# Changing an antibody's contacts with a DUF433 protein

The target was a bacterial DUF433 domain-containing protein: MKARFPVPGLERITFDPEVMGGRACIRDTRVTVSLILNLLANGMQVHEILEAYPYLEPEDIHQALKYAAWLSEEWVVPLSPETP

The starting binder was an antibody Fv: VH: DVQLQESGPSLVKPSQTLSLTCSVTGDSVSNRVWSWIRKFPGNRLEYMGFVSPDGITDYNPSLKSRISITRDTSKNQYYLDLNSVTTEDTATYYCANDGGSYWGQGTLVTVSA VL: DIVLTQSPATLSVTPGNSVSLSCRASQSIEYFLHWYQQKSHESPRLLIKYGSELASGIPSRFSGSGSGTDFTLSINSVETEDFGMYFCQQRYRLPFTFGGGTKLEIK

HC and LC mark the antibody's heavy and light chains, each numbered sequentially. All structures here were computed, and each verdict on binding is a prediction drawn from the modelled interface, with nothing measured.

The site combined the target's helical residues H47, L50, E51 and P58 with a loop carrying P54, Y55 and E57. The heavy chain met P54 and Y55, while the light chain covered the helical residues and E57. Each design was made from, and compared with, the best so far, called the reference.

## Design 1: HC D54T

HC D54, in CDR-H2, formed a hydrogen bond with target Y55. With threonine in its place, the modelled interface deteriorated sharply. No reliable binding pose emerged, but threonine may be a poor substitute for a carboxylate accepting a bond from the tyrosine hydroxyl.

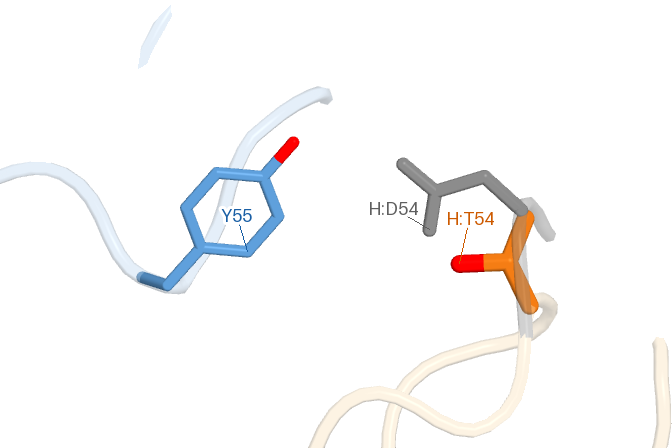
HC D54T beside target Y55, with the old side chain in gray, the new one in orange and the target in blue. Here and below, any dashes link polar atoms that lie close in one sampled model; a bond that most other predictions lack is treated as absent in the text.

## Design 2: HC V33L, LC E30L and LC R93E

HC V33 rested against target P54, LC E30 hydrogen-bonded to target H62, and LC R93 formed a salt bridge with target E57. Changing them together was predicted to be strongly deleterious. The antibody could not be placed with confidence. Reversing the charge beside E57 plausibly caused repulsion, although the leucines could also have contributed.

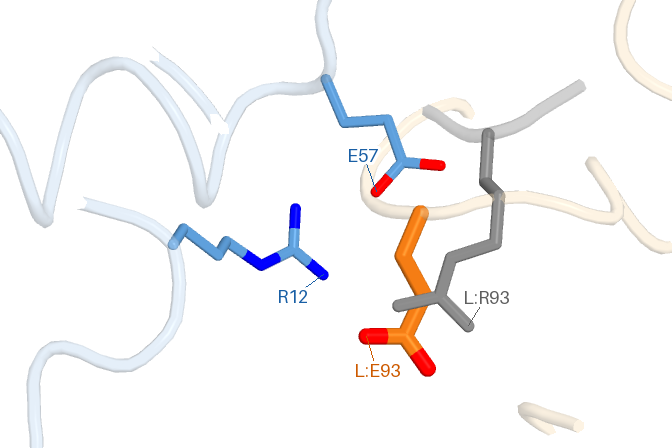
LC R93E with target R12 and E57.

## Design 3: LC Y92R

In CDR-L3, LC Y92 lay against target P58. Substituting arginine made the modelled interface deteriorate badly and left the pose uncertain. Aromatic rings pair well with proline, and a flexible, charged chain probably offered a poorer surface.

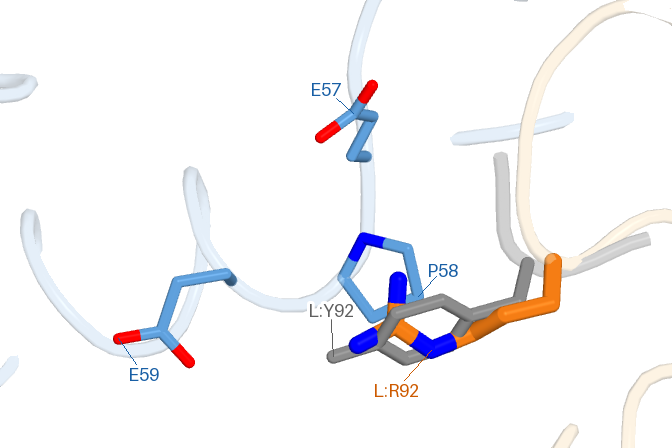
LC Y92R near target E57, P58 and E59.

## Design 4: HC I56L

HC I56, which packed against target Y55 from CDR-H2, became its isomer leucine. The change was predicted to be highly deleterious. Leucine still touched Y55, and elsewhere LC R93 merely lost its proximity to the like-charged target R12. These contacts do not explain the result.

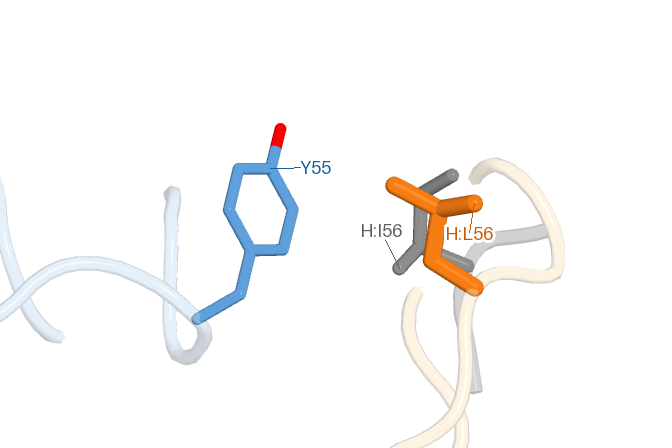
HC I56L next to target Y55.

## Design 5: HC V33Y

Tyrosine replaced HC V33, the small CDR-H1 residue against target P54. The modelled interface deteriorated severely, with no dependable pose to inspect. The ring may have needed more room than this position offered.

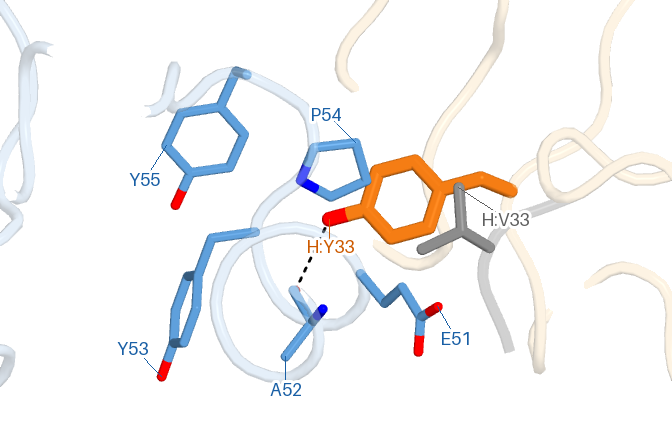
HC V33Y alongside target residues E51 through Y55.

## Design 6: HC F50W, LC F32M and LC L94F

HC F50 contacted target P54 and Y55, which LC L94 only grazed, while LC F32 lay across target H47, L50 and P58. The combination was predicted to be strongly deleterious. Its binding geometry was unresolved. Larger rings might have crowded the target loop, but their effect cannot be separated from the methionine's.

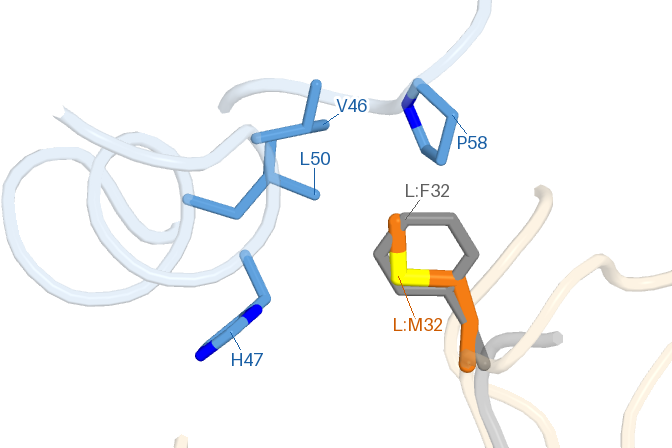
LC F32M among target V46, H47, L50 and P58.

## Design 7: LC R93V

LC R93 packed against target E57 and paired with its charge, while also sitting near the positive target R12. With valine here, the modelled interface deteriorated. Valine kept the packing, and HC S52 gained contact with target P54, but the salt bridge was gone. That attraction probably outweighed any repulsion from R12.

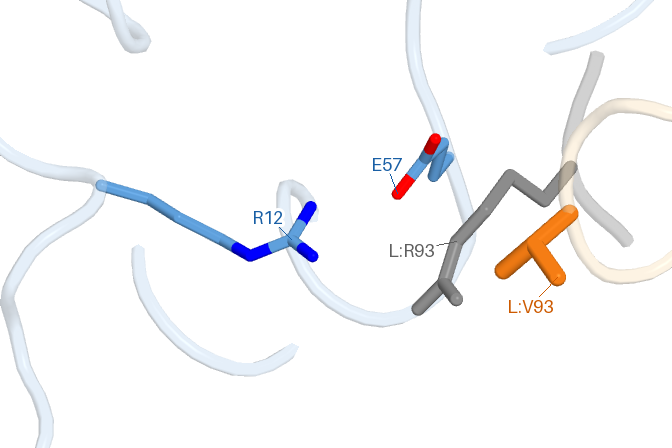
LC R93V shown with target R12 and E57.

## Design 8: HC D54F

Phenylalanine took the place of HC D54, the hydrogen-bond partner of target Y55. This was predicted to be very deleterious, and no trustworthy pose resulted. Since a small polar residue and a large aromatic one both fared poorly, the carboxylate itself likely mattered.

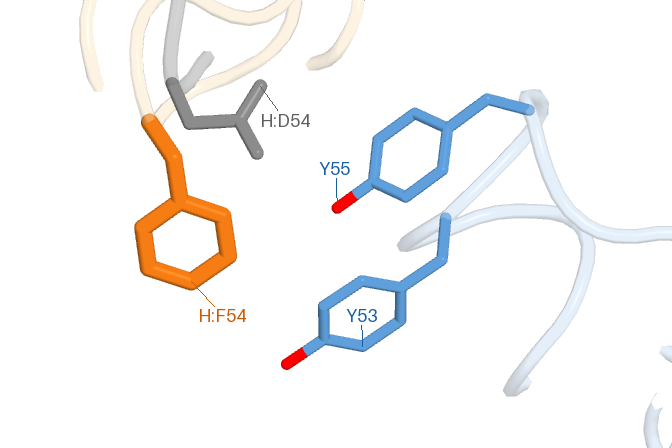
HC D54F with target Y53 and Y55.

## Design 9: HC S52Y, LC Y50F and LC L94Y

HC S52 brushed target Y55, and LC L94 brushed both P54 and Y55. LC Y50, in CDR-L2, leaned on target H47 and hydrogen-bonded to E51. After these changes, the modelled interface deteriorated greatly and the antibody's placement was unclear. Losing the hydroxyl that bonded to E51 is one possible cause, and added bulk near Y55 is another.

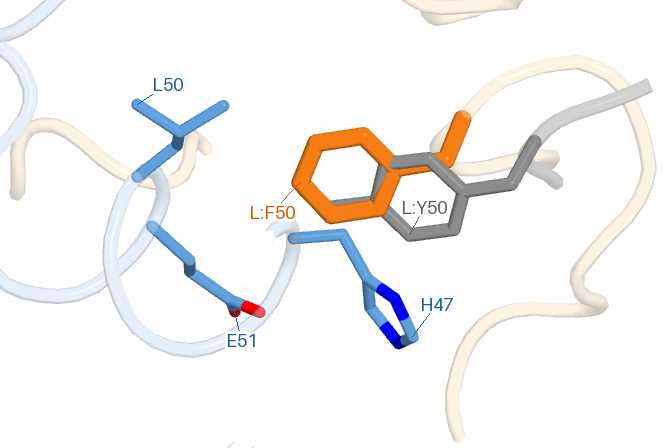
LC Y50F beside target H47, L50 and E51.

## Design 10: HC F50L, HC D54W and LC L94Y

All the old residues met target Y55: HC F50 through packing, HC D54 through a hydrogen bond and LC L94 only faintly. Replacing them was predicted to be severely deleterious. No convincing pose was found. Earlier designs suggest that losing the aspartate could have been enough, though it was not isolated here.

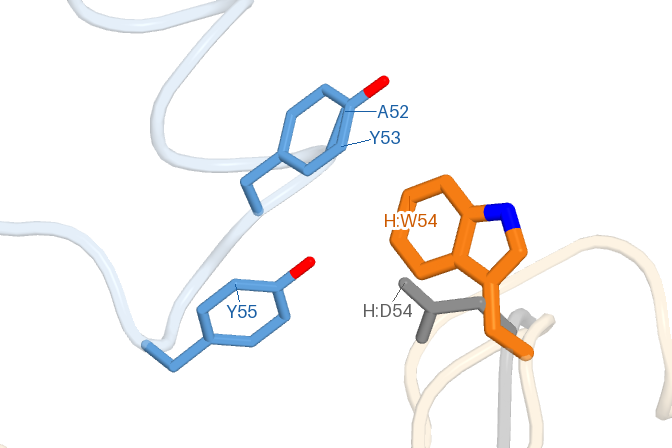
HC D54W laid onto the reference's pose, with target A52, Y53 and Y55.

## Design 11: HC G99A

The reference was still the starting antibody, in which HC G99 of CDR-H3 had no consistent contact with the target. With alanine there, the modelled interface improved, and this design became the reference.

Alanine just reached target E51. So light a touch may not explain the whole gain. Alanine also allows fewer backbone conformations than glycine, so it may have steadied the loop.

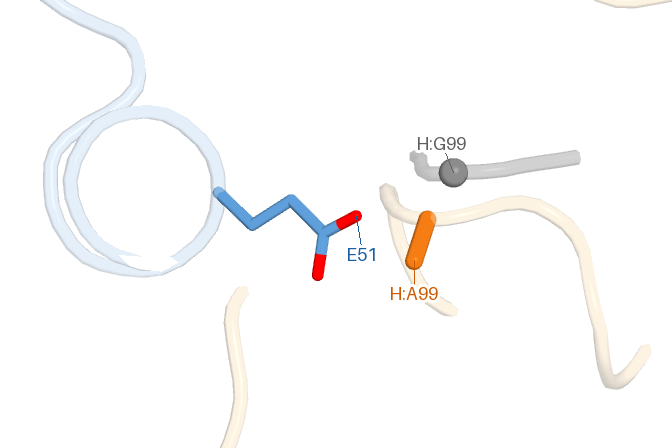
HC G99A near target E51.

## Design 12: LC R93K, LC L94F and LC F96Q

In the new reference's CDR-L3, LC R93 held its salt bridge to target E57, LC L94 skimmed target P54 and Y55, and LC F96 packed against P54. Together, the changes were predicted to be strongly deleterious.

Lysine touched E57 without a salt bridge, glutamine made no lasting contact, and LC Y50 stopped packing against target E51. Hydrogen bonds appeared from the LC F94 backbone to E57 and from LC E30 to target H62, and HC S52 met P54. These gains apparently could not offset the losses.

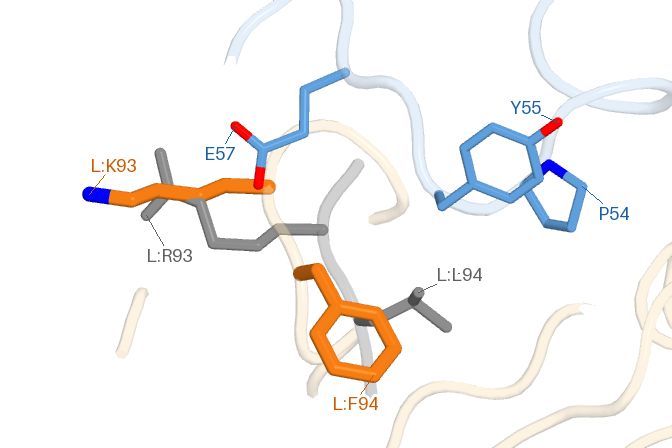
LC R93K and LC L94F with target P54, Y55 and E57.

## Design 13: LC F96E

Here only LC F96, the ring against target P54, was changed. The modelled interface deteriorated sharply. Glutamate did not engage the target, HC D54 lost its bond to target Y55, and LC R93 no longer packed against target E57, although LC L94 gained packing and a backbone hydrogen bond there. Removing the nonpolar support for P54 probably unsettled neighbouring contacts.

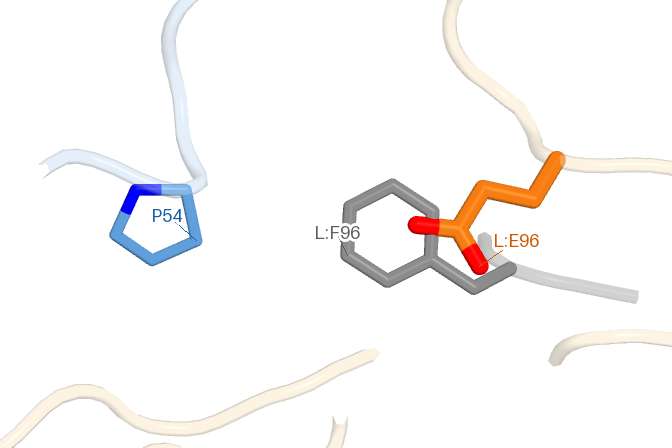
LC F96E beside target P54.

## Design 14: LC F32P

Proline replaced LC F32, which spanned target H47, L50 and P58 from CDR-L1. The change was predicted to be deleterious. Proline made no stable contact, though LC E30 now reached target P58 and H62, and LC Y31 met L50. The neighbours seem to have compensated only partly, and proline may also have strained the loop.

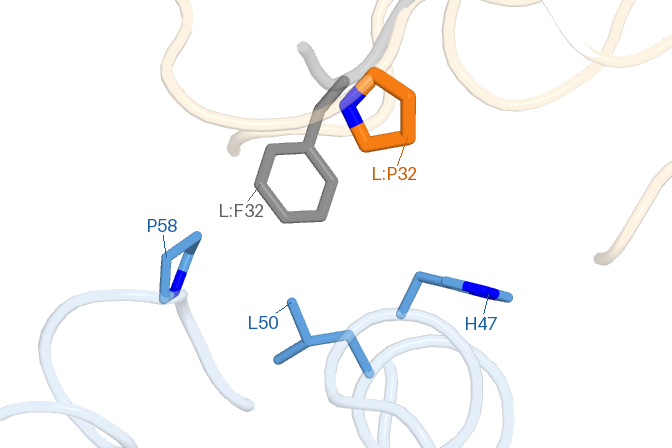
LC F32P with target H47, L50 and P58.

## Design 15: HC S30I, HC I56V and LC F32L

HC S30 had no regular target contact, HC I56 sat against target Y55, and LC F32 covered target H47, L50 and P58. This set was predicted to be beneficial, and it joined HC G99A in the reference.

HC I30 still made no steady contact, HC V56 stayed against Y55, and LC L32 touched its predecessor's partners only lightly. HC A99 now packed against target E51 and LC E30 against P58, while LC Y50 lost its packing with E51. Smaller side chains may have let the surfaces settle differently, but no individual change can take the credit.

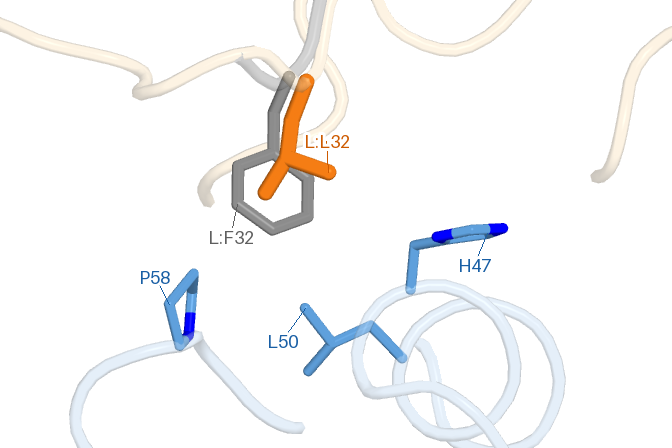
LC F32L with target H47, L50 and P58.

## Design 16: HC D54T, LC L94R and LC F96Y

In this reference, HC D54 hydrogen-bonded to target Y55, LC L94 packed against Y55, and LC F96 rested on target P54. The modelled interface deteriorated steeply when they were changed.

LC R94 formed a salt bridge with target E57, bonded to the Y55 backbone and packed against both, but it also approached the positive target R27. HC T54 lost Y55, and LC Y96 only grazed P54 and target L56. Elsewhere, LC E30 and LC Y31 gained hydrogen bonds while packing shifted around target E51 and P58. The new polar contacts seemingly could not replace the original hold on the loop.

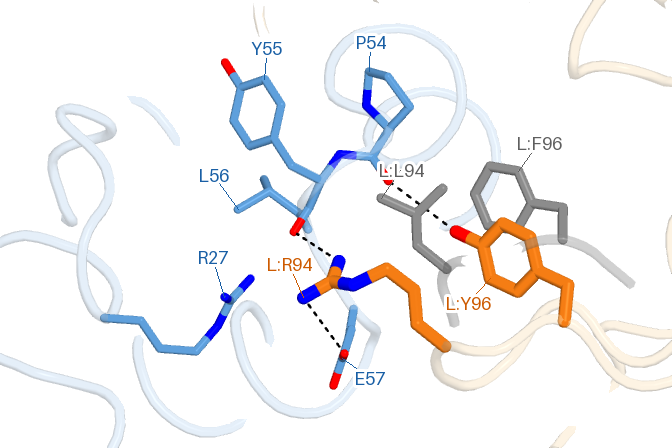
LC L94R and LC F96Y among target R27, P54, Y55, L56 and E57.

## Design 17: HC F50Y

This change added a hydroxyl to HC F50, the CDR-H2 ring against target P54 and Y55. It was predicted to be highly deleterious. Tyrosine kept P54 but lost Y55, and the hydrogen bond from HC D54 to Y55 disappeared too. The hydroxyl may have nudged Y55 away from both partners.

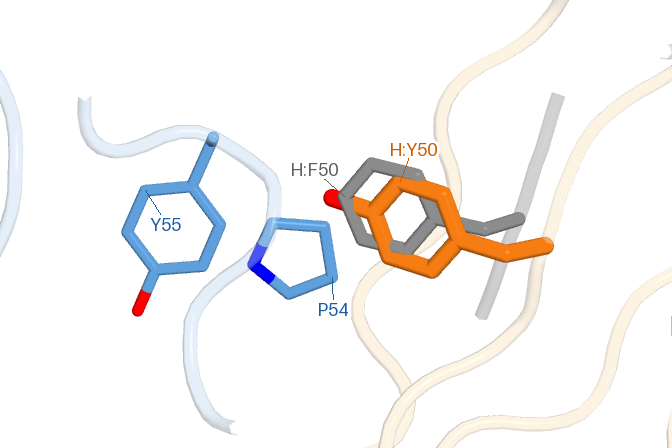
HC F50Y next to target P54 and Y55.

## The resulting antibody

Design 15 was the best overall, carrying HC S30I, HC I56V, HC G99A and LC F32L: VH: DVQLQESGPSLVKPSQTLSLTCSVTGDSVINRVWSWIRKFPGNRLEYMGFVSPDGVTDYNPSLKSRISITRDTSKNQYYLDLNSVTTEDTATYYCANDAGSYWGQGTLVTVSA VL: DIVLTQSPATLSVTPGNSVSLSCRASQSIEYLLHWYQQKSHESPRLLIKYGSELASGIPSRFSGSGSGTDFTLSINSVETEDFGMYFCQQRYRLPFTFGGGTKLEIK

Its modelled interface improved greatly over the starting one, although confidence in that interface was only moderate.

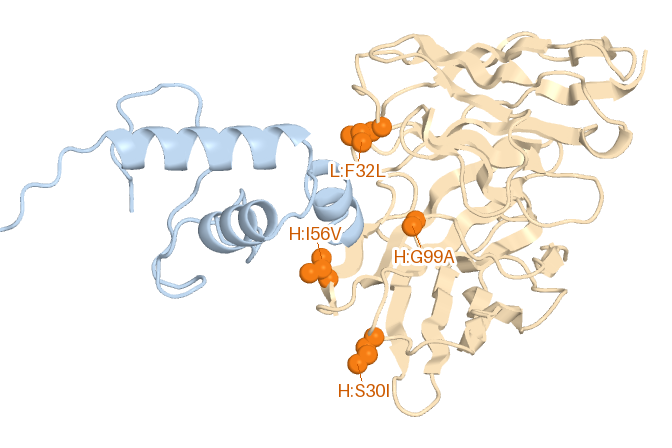
The whole final complex, with the target in pale blue, the binder in pale orange and side chains that differ from the start as orange spheres.

## What this target wants from a binder

The predictions favored a close fit around target P54 and Y55. Compact HC V33 and the nonpolar rings of HC F50 and LC F96 met the proline. HC F50, HC V56 and LC L94 packed against the tyrosine, while HC D54 supplied its hydrogen bond.

Around that core, the favored design placed tyrosines at LC 31 and LC 50 against target H47, with LC Y50 also bonding to target E51. LC Y92 and LC E30 met target P58. Arginine was preferred at LC 93 beside target E57, though the final model showed packing there without the salt bridge. Alanine at HC 99, against E51, was the only change predicted to help on its own, while valine at HC 56 and leucine at LC 32 were favored as part of a group.

The predictions argued against replacing HC D54, putting charge at LC 92 or LC 96, or placing proline at LC 32. They also disfavored tyrosine at HC 33 or HC 50 and leucine at HC 56, so even conservative changes near the target loop deserve caution.